The target was a DUF424 domain-containing protein.

Target sequence: MMYLKIHDGKGGKVVAVCDRELIGKVLEEGDVFIDLDKYRGFYIGDISDDGAVREALKSFDSANLVGERAVNVALHMNLAEKGDIMYINTTPYIQLYRIEGGEGV

Starting binder sequence: GLSESELKELLKKVLKELKALESDDPDALPDFAVLMAEVLAIPGLPTRIKEILYRVAQAAQTGNKKAREKAIEEVKEEIKR

Folding the sequences together gives this model.
């Protein structure tokens, strides 16, 4: 299971997804850390399965995905390639942006 | 597309919200993430600007203090250009 939250501002839609077990942790490796305790409110919305996350990822201006399960949904949807995935202590994460004109991240 | 002055005003907004991440405001990261999604969706952004903004967004998500300070300086230098 994952946490899923959609932030829908004036002109930007952000889909935030985090594997359930990661919430409350501070992931750190070298110069990189992700504070999933301080920023738990960014991810905590609905508890969701892969299908619900897939539905949310059909439309976004950006997506922030943390954890193996969250990132795998994006990989299975071809929203990212394995080489695009970043890691912190074996935990995968990625930021996705809706791109016009072919530039990827 | 954006004019040069519109681009600088946009970068000033990004800078303001990036600095706000140093606060205890629980809305700082959500507000910044929404701003970045909106900005990066703007058609016609120069590639140089997009690359700066991708690095800025990465620094904000990771919470790395050094990376954020570097991103702040990069945006400041681009505003001065």
């Amino acid at each position: 299971m994952m946490y899923l939250k959609i932030h829908d501002g004036k002109g930007g839609k952000v889909v935030a997804v985090c594997d359930r077990e990661l919430i409350g942790k501070v992931l750190e490796e070298g110069d990189v850390f992700i504070d999933l305790d301080k920023y738990r409110g960014f991810y905590i919305g609905d508890i969701s399965d892969d299908g619900a996350v897939r539905e949310a990822l059909k439309s976004f201006d950006s997506a922030n995905l943390v954890g193996e399960r969250a990132v795998n949904v994006a990989l299975h949807m071809n929203l990212a390639e394995k080489g695009d995935i970043m890691y912190i202590n074996t935990t995968p994460y990625i930021q996705l942006y809706r791109i016009e004109g072919g530039e990827g991240v | 597309g954006l004019s040069e002055s519109e681009l600088k005003e946009l970068l000033k907004k990004v800078l303001k919200e990036l600095k706000a991440l140093e606060s205890d405001d629980p809305d700082a990261l959500p507000d910044f993430a929404v701003l970045m999604a909106e900005v990066l969706a703007i058609p016609g952004l120069p590639t140089r600007i997009k690359e700066i903004l991708y690095r800025v967004a990465q620094a904000a998500q990771t919470g790395n203090k050094k990376a954020r300070e570097k991103a702040i300086e990069e945006v400041k230098e681009e505003i001065k250009r």

All structures and binding effects described here, however plausible, were computed rather than measured.

## Trial 1: positions 30, 61 and 62

With P to F at position 30, Q to T at position 61 and T to M at position 62, the binder was predicted to bind far less tightly than the starting design, which remained the incumbent, or best design so far. Originally, P30 lay against target H7 and F42, Q61 rested on target Q95, and T62 shared a backbone hydrogen bond with target F33. The variant could not be placed reliably, so its contacts were unknown.

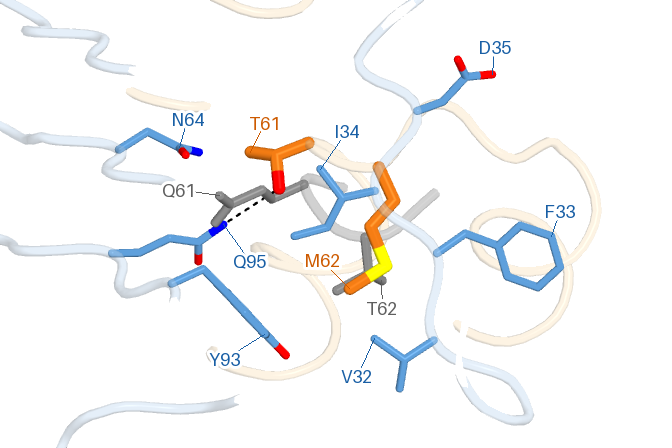
Q to T at position 61 and T to M at position 62 near target F33, Y93 and Q95, with old side chains gray, new ones orange and target residues blue. These views use one predicted model apiece and draw its polar contacts as dashes; the text counts only contacts that most of the models share.

## Trial 2: positions 40, 62 and 64

Together, L to F at position 40, T to A at position 62 and N to A at position 64 were unfavorable for predicted binding. L40 had leaned on target Y97, and binder N64 had hydrogen-bonded to the backbone of target D31. The alanines may have given up useful contact, but the new pose was uncertain.

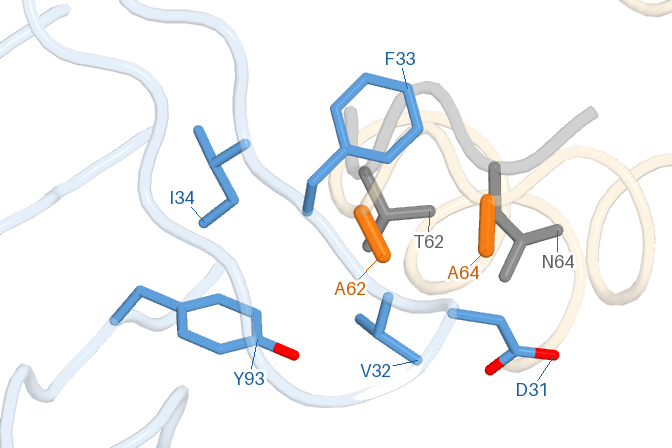
T to A at position 62 and N to A at position 64, beside target D31 and F33.

## Trial 3: position 62

On mutating T to S at position 62, predicted binding went down. Serine keeps threonine's hydroxyl and backbone but lacks its methyl group. No dependable pose emerged, though the result suggested that side-chain bulk mattered near target F33.

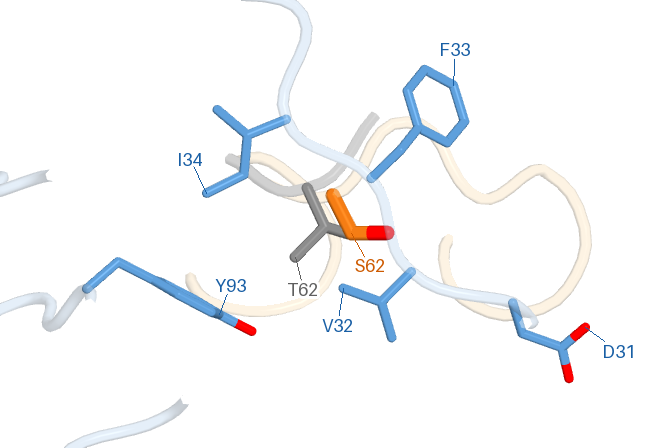
T to S at position 62, with target F33, I34 and Y93.

## Trial 4: positions 51 and 64

The variant with E to Q at position 51 and N to L at position 64 was expected to bind more weakly than the incumbent. E51 had made no lasting target contact, so suspicion fell on replacing binder N64 beside target D31. With paired mutations and an unresolved pose, that remained an inference.

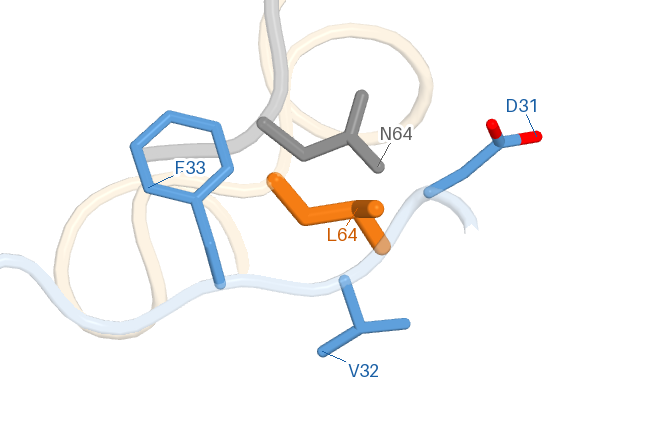
N to L at position 64, near target D31, V32 and F33.

## Trial 5: positions 21, 40 and 64

For L to N at position 21, L to P at position 40 and N to L at position 64, modelled binding deteriorated sharply. L21 had only grazed target K38 and Y39. Proline may have distorted the second helix where L40 met target Y97, but there was no trustworthy pose to check.

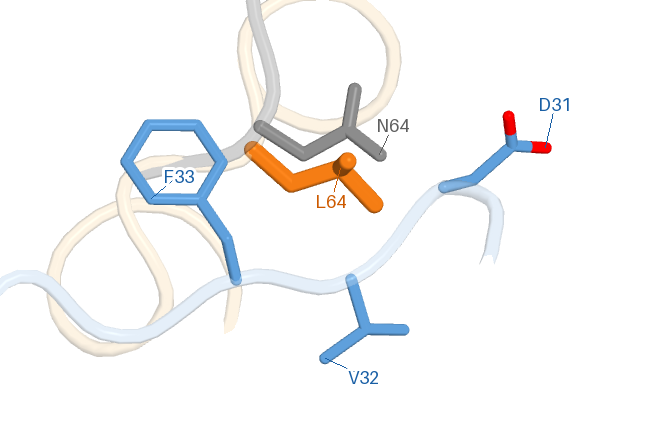
N to L at position 64, overlaid on the earlier pose beside target D31 and F33.

## Trial 6: positions 37, 61 and 62

With A to K at position 37, Q to S at position 61 and T to L at position 62, the binder was predicted to bind much less tightly. The original residues had met target D61, Q95 and F33, respectively. The variant's placement was unclear, and no single mutation could be blamed.

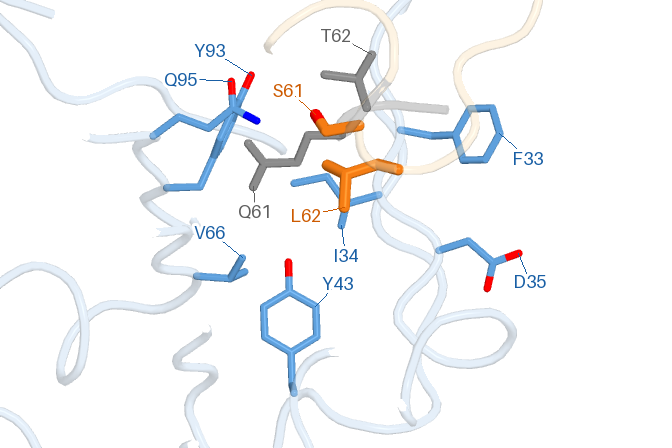
Q to S at position 61 and T to L at position 62, overlaid on the earlier pose near target F33 and Q95.

## Trial 7: position 63

G to A at position 63 was unfavorable for computed binding. G63 had merely brushed target F33, and the variant's contacts could not be established. Glycine allows backbone angles that alanine resists, which this loop may have needed.

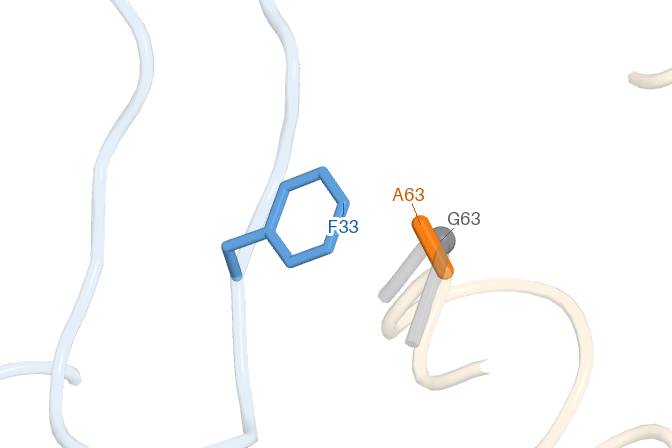
G to A at position 63, next to target F33.

## Trial 8: position 61

On mutating Q to H at position 61, predicted binding went up, and the variant became the incumbent. Histidine kept the contact with target Q95, reached target F42 and hydrogen-bonded to target N64. Its ring, both aromatic and polar, plausibly suited these mixed neighbors. The binder's own N64 also gained a hydrogen bond to target D31.

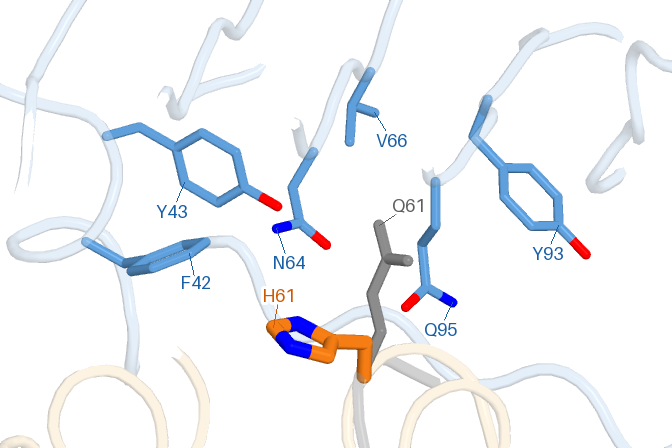
Q to H at position 61, among target F42, N64 and Q95.

## Trial 9: position 62

The variant with T to F at position 62 was expected to bind far more tightly than the incumbent, and replaced it. Phenylalanine preserved the backbone bond to target F33 and the packing against I34 and Y93, while extending to I94 and Q95. Elsewhere, binder R68 gained a hydrogen bond to target Y39, and binder N64 lost its recent one to target D31.

A broad ring probably filled this largely hydrophobic site better than threonine or serine. Methionine and leucine had appeared in poorly ranked variants, but neither is aromatic, and both had come with other mutations and without H61.

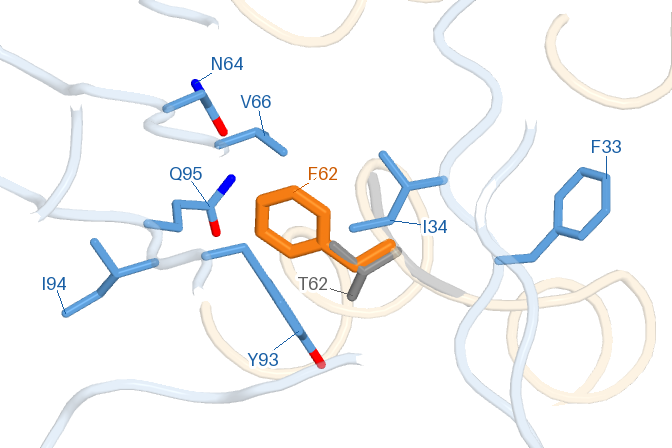
T to F at position 62, among target I34, Y93, I94 and Q95.

## Trial 10: positions 54 and 67

For Y to E at position 54 and A to S at position 67, modelled binding was essentially unchanged, and the incumbent stayed. Glutamate lay against target Y97 as tyrosine had, while serine, like alanine, only skimmed target D31. The ring at position 54 seemed dispensable.

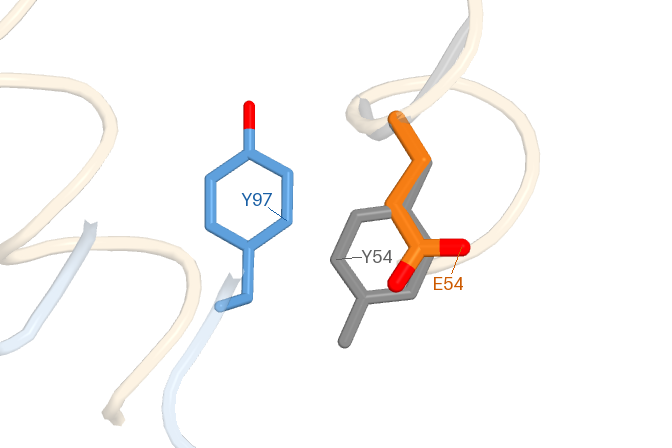
Y to E at position 54, beside target Y97.

## Trial 11: positions 57 and 58

With A to D at position 57 and Q to K at position 58, the binder was predicted to bind more tightly, and both mutations were carried forward. A57 had scarcely reached target Q95 and Y97, whereas aspartate hydrogen-bonded to both and pressed against Y97. K58 gave up glutamine's contact with target M86 and only grazed Y97, and binder R68 lost its bond to target Y39. Aspartate looked the likelier contributor, though it was never tested alone.

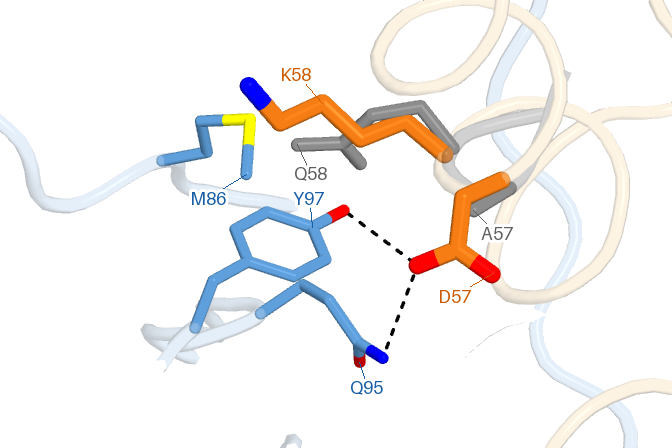
A to D at position 57 and Q to K at position 58, with target M86, Q95 and Y97.

## Trial 12: positions 24, 34 and 58

Combining D to E at position 24, V to Y at position 34 and K to M at position 58 was unfavorable for predicted binding. Position 24 stayed marginal to target K38. Where valine had touched target H7, tyrosine also reached K10, G12 and V14 and hydrogen-bonded to the backbone of H7 and D8. M58 met target M86 and V105, although binder E38 lost touch with target G11. These mostly richer contacts did not explain the decline.

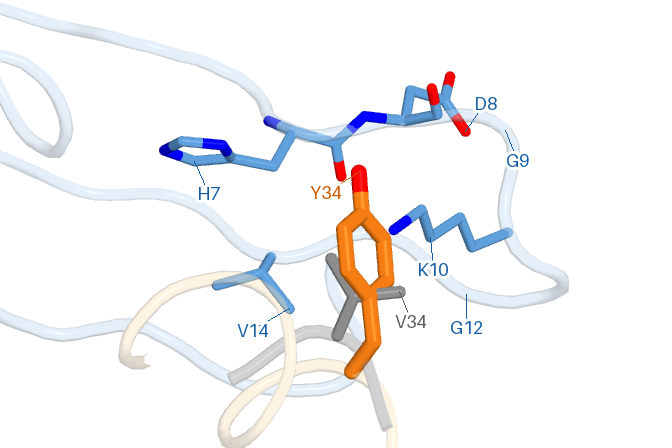
V to Y at position 34, near target H7, D8, K10, G12 and V14.

## Trial 13: position 64

On mutating N to L at position 64, this time alone, predicted binding went down. Leucine kept the backbone bond with target D31 and lay against E28, D31 and F33, but lost asparagine's hydrogen bond to the backbone of target G30. That polar link was apparently worth more than the added packing.

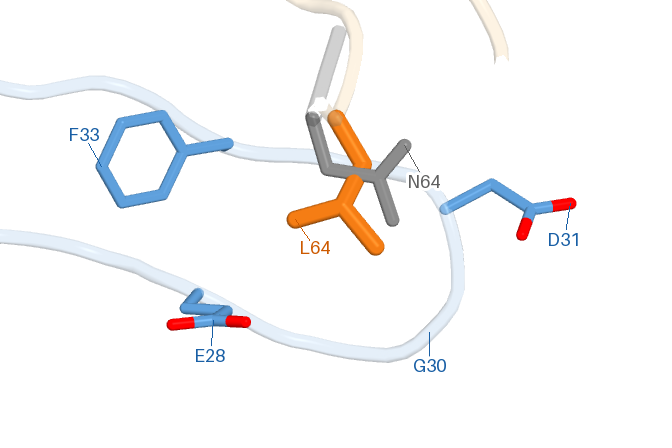
N to L at position 64, with target E28, G30, D31 and F33.

## Trial 14: position 29

The variant with L to F at position 29 was expected to bind about as tightly as the incumbent, and was not kept. Both side chains rested on target Y39 and F42, suggesting that leucine already sufficed. Binder R68 regained its hydrogen bond to target Y39, while binder S23 lost its backbone bond to target K38.

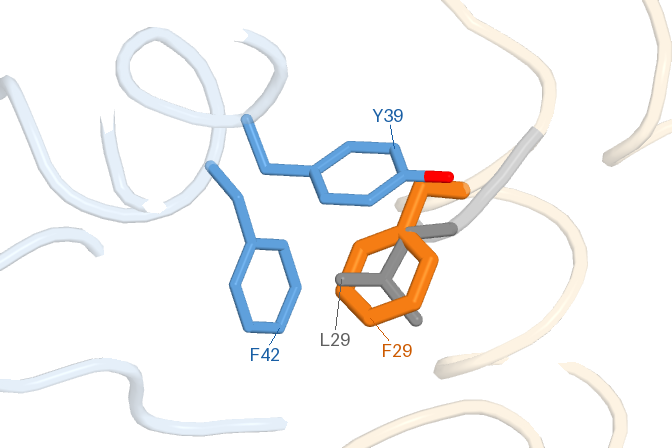
L to F at position 29, against target Y39 and F42.

## Trial 15: positions 24 and 33

For D to W at position 24 and A to V at position 33, modelled binding deteriorated greatly. Unlike the marginal aspartate, W24 settled against target K38 and Y39 and made a backbone hydrogen bond to K38, while binder S23 lost its own. Valine touched target V14 and F42, as alanine had. It may have crowded that spot, but the contacts offered no clear explanation.

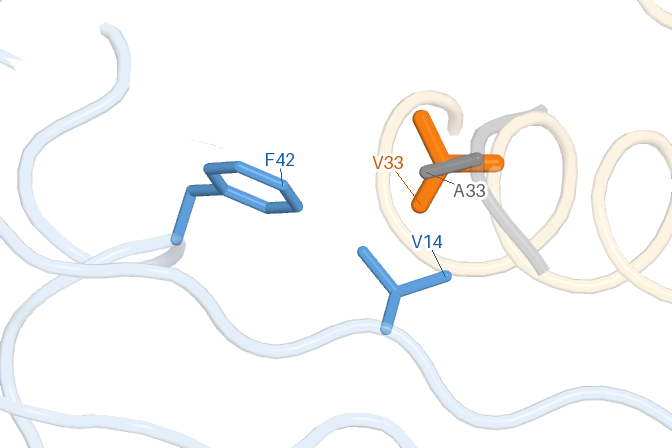
A to V at position 33, beside target V14 and F42.

## Trial 16: positions 37, 41 and 67

With A to V at position 37, A to K at position 41 and A to Q at position 67, the binder was predicted to bind more tightly, and became the incumbent. V37 extended alanine's contact with target G12 to V14, D61 and S62. The other two alanines had hardly met the target. Now K41 formed a salt bridge with target D61, hydrogen-bonded to the G11 backbone and touched I99, while Q67 hydrogen-bonded to target D31. Binder L40 lost contact with target Y97. Longer side chains plausibly closed gaps, but their individual contributions were not separated.

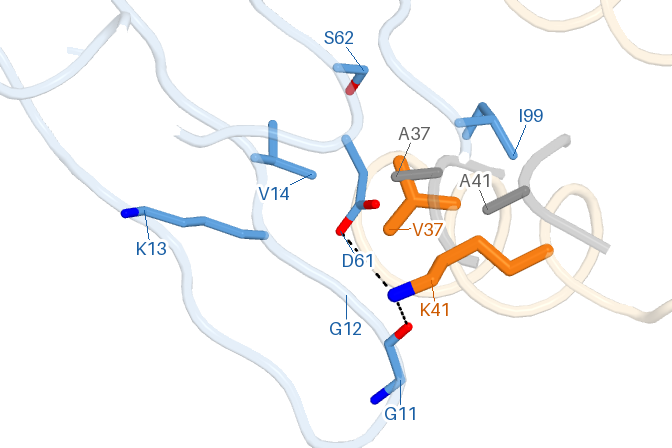
A to V at position 37 and A to K at position 41, near target G11, V14, D61 and I99.

## The resulting design

The overall best design carried V37, K41, D57, K58, H61, F62 and Q67, and was predicted to bind far better than the start, with a confidently modelled interface.

Final sequence: GLSESELKELLKKVLKELKALESDDPDALPDFAVLMVEVLKIPGLPTRIKEILYRVDKAAHFGNKKQREKAIEEVKEEIKR

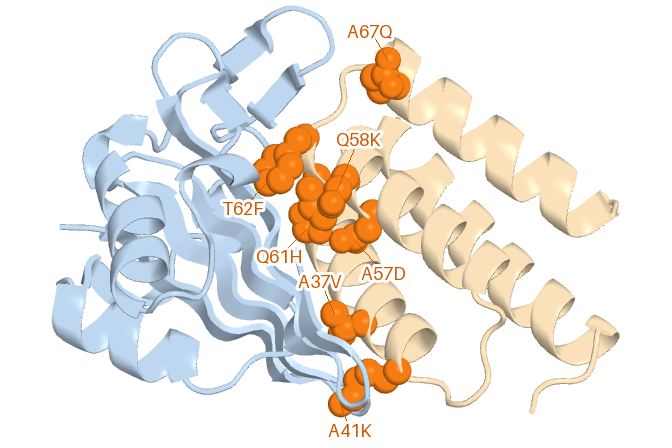
The whole final complex, with the target pale blue, the binder pale orange and the mutated side chains as orange spheres.

The predictions most clearly favored histidine at binder position 61, between target F42, N64 and Q95, and phenylalanine at 62, against target I34 and Y93 with its backbone bonded to F33. Less directly, they favored a hydrogen-bond acceptor at 57 for target Q95 and Y97, a compact hydrophobic residue at 37, a positive charge at 41 for target D61, and a polar amide at 67 for target D31. Positions 29 and 54 tolerated the substitutions tried.

They disfavored replacing the binder's loop residues G63 and N64 with nonpolar side chains, or shrinking position 62. Proline at 40 and extra bulk at 24, 33 or 34 also looked risky, though each was tried only alongside other mutations.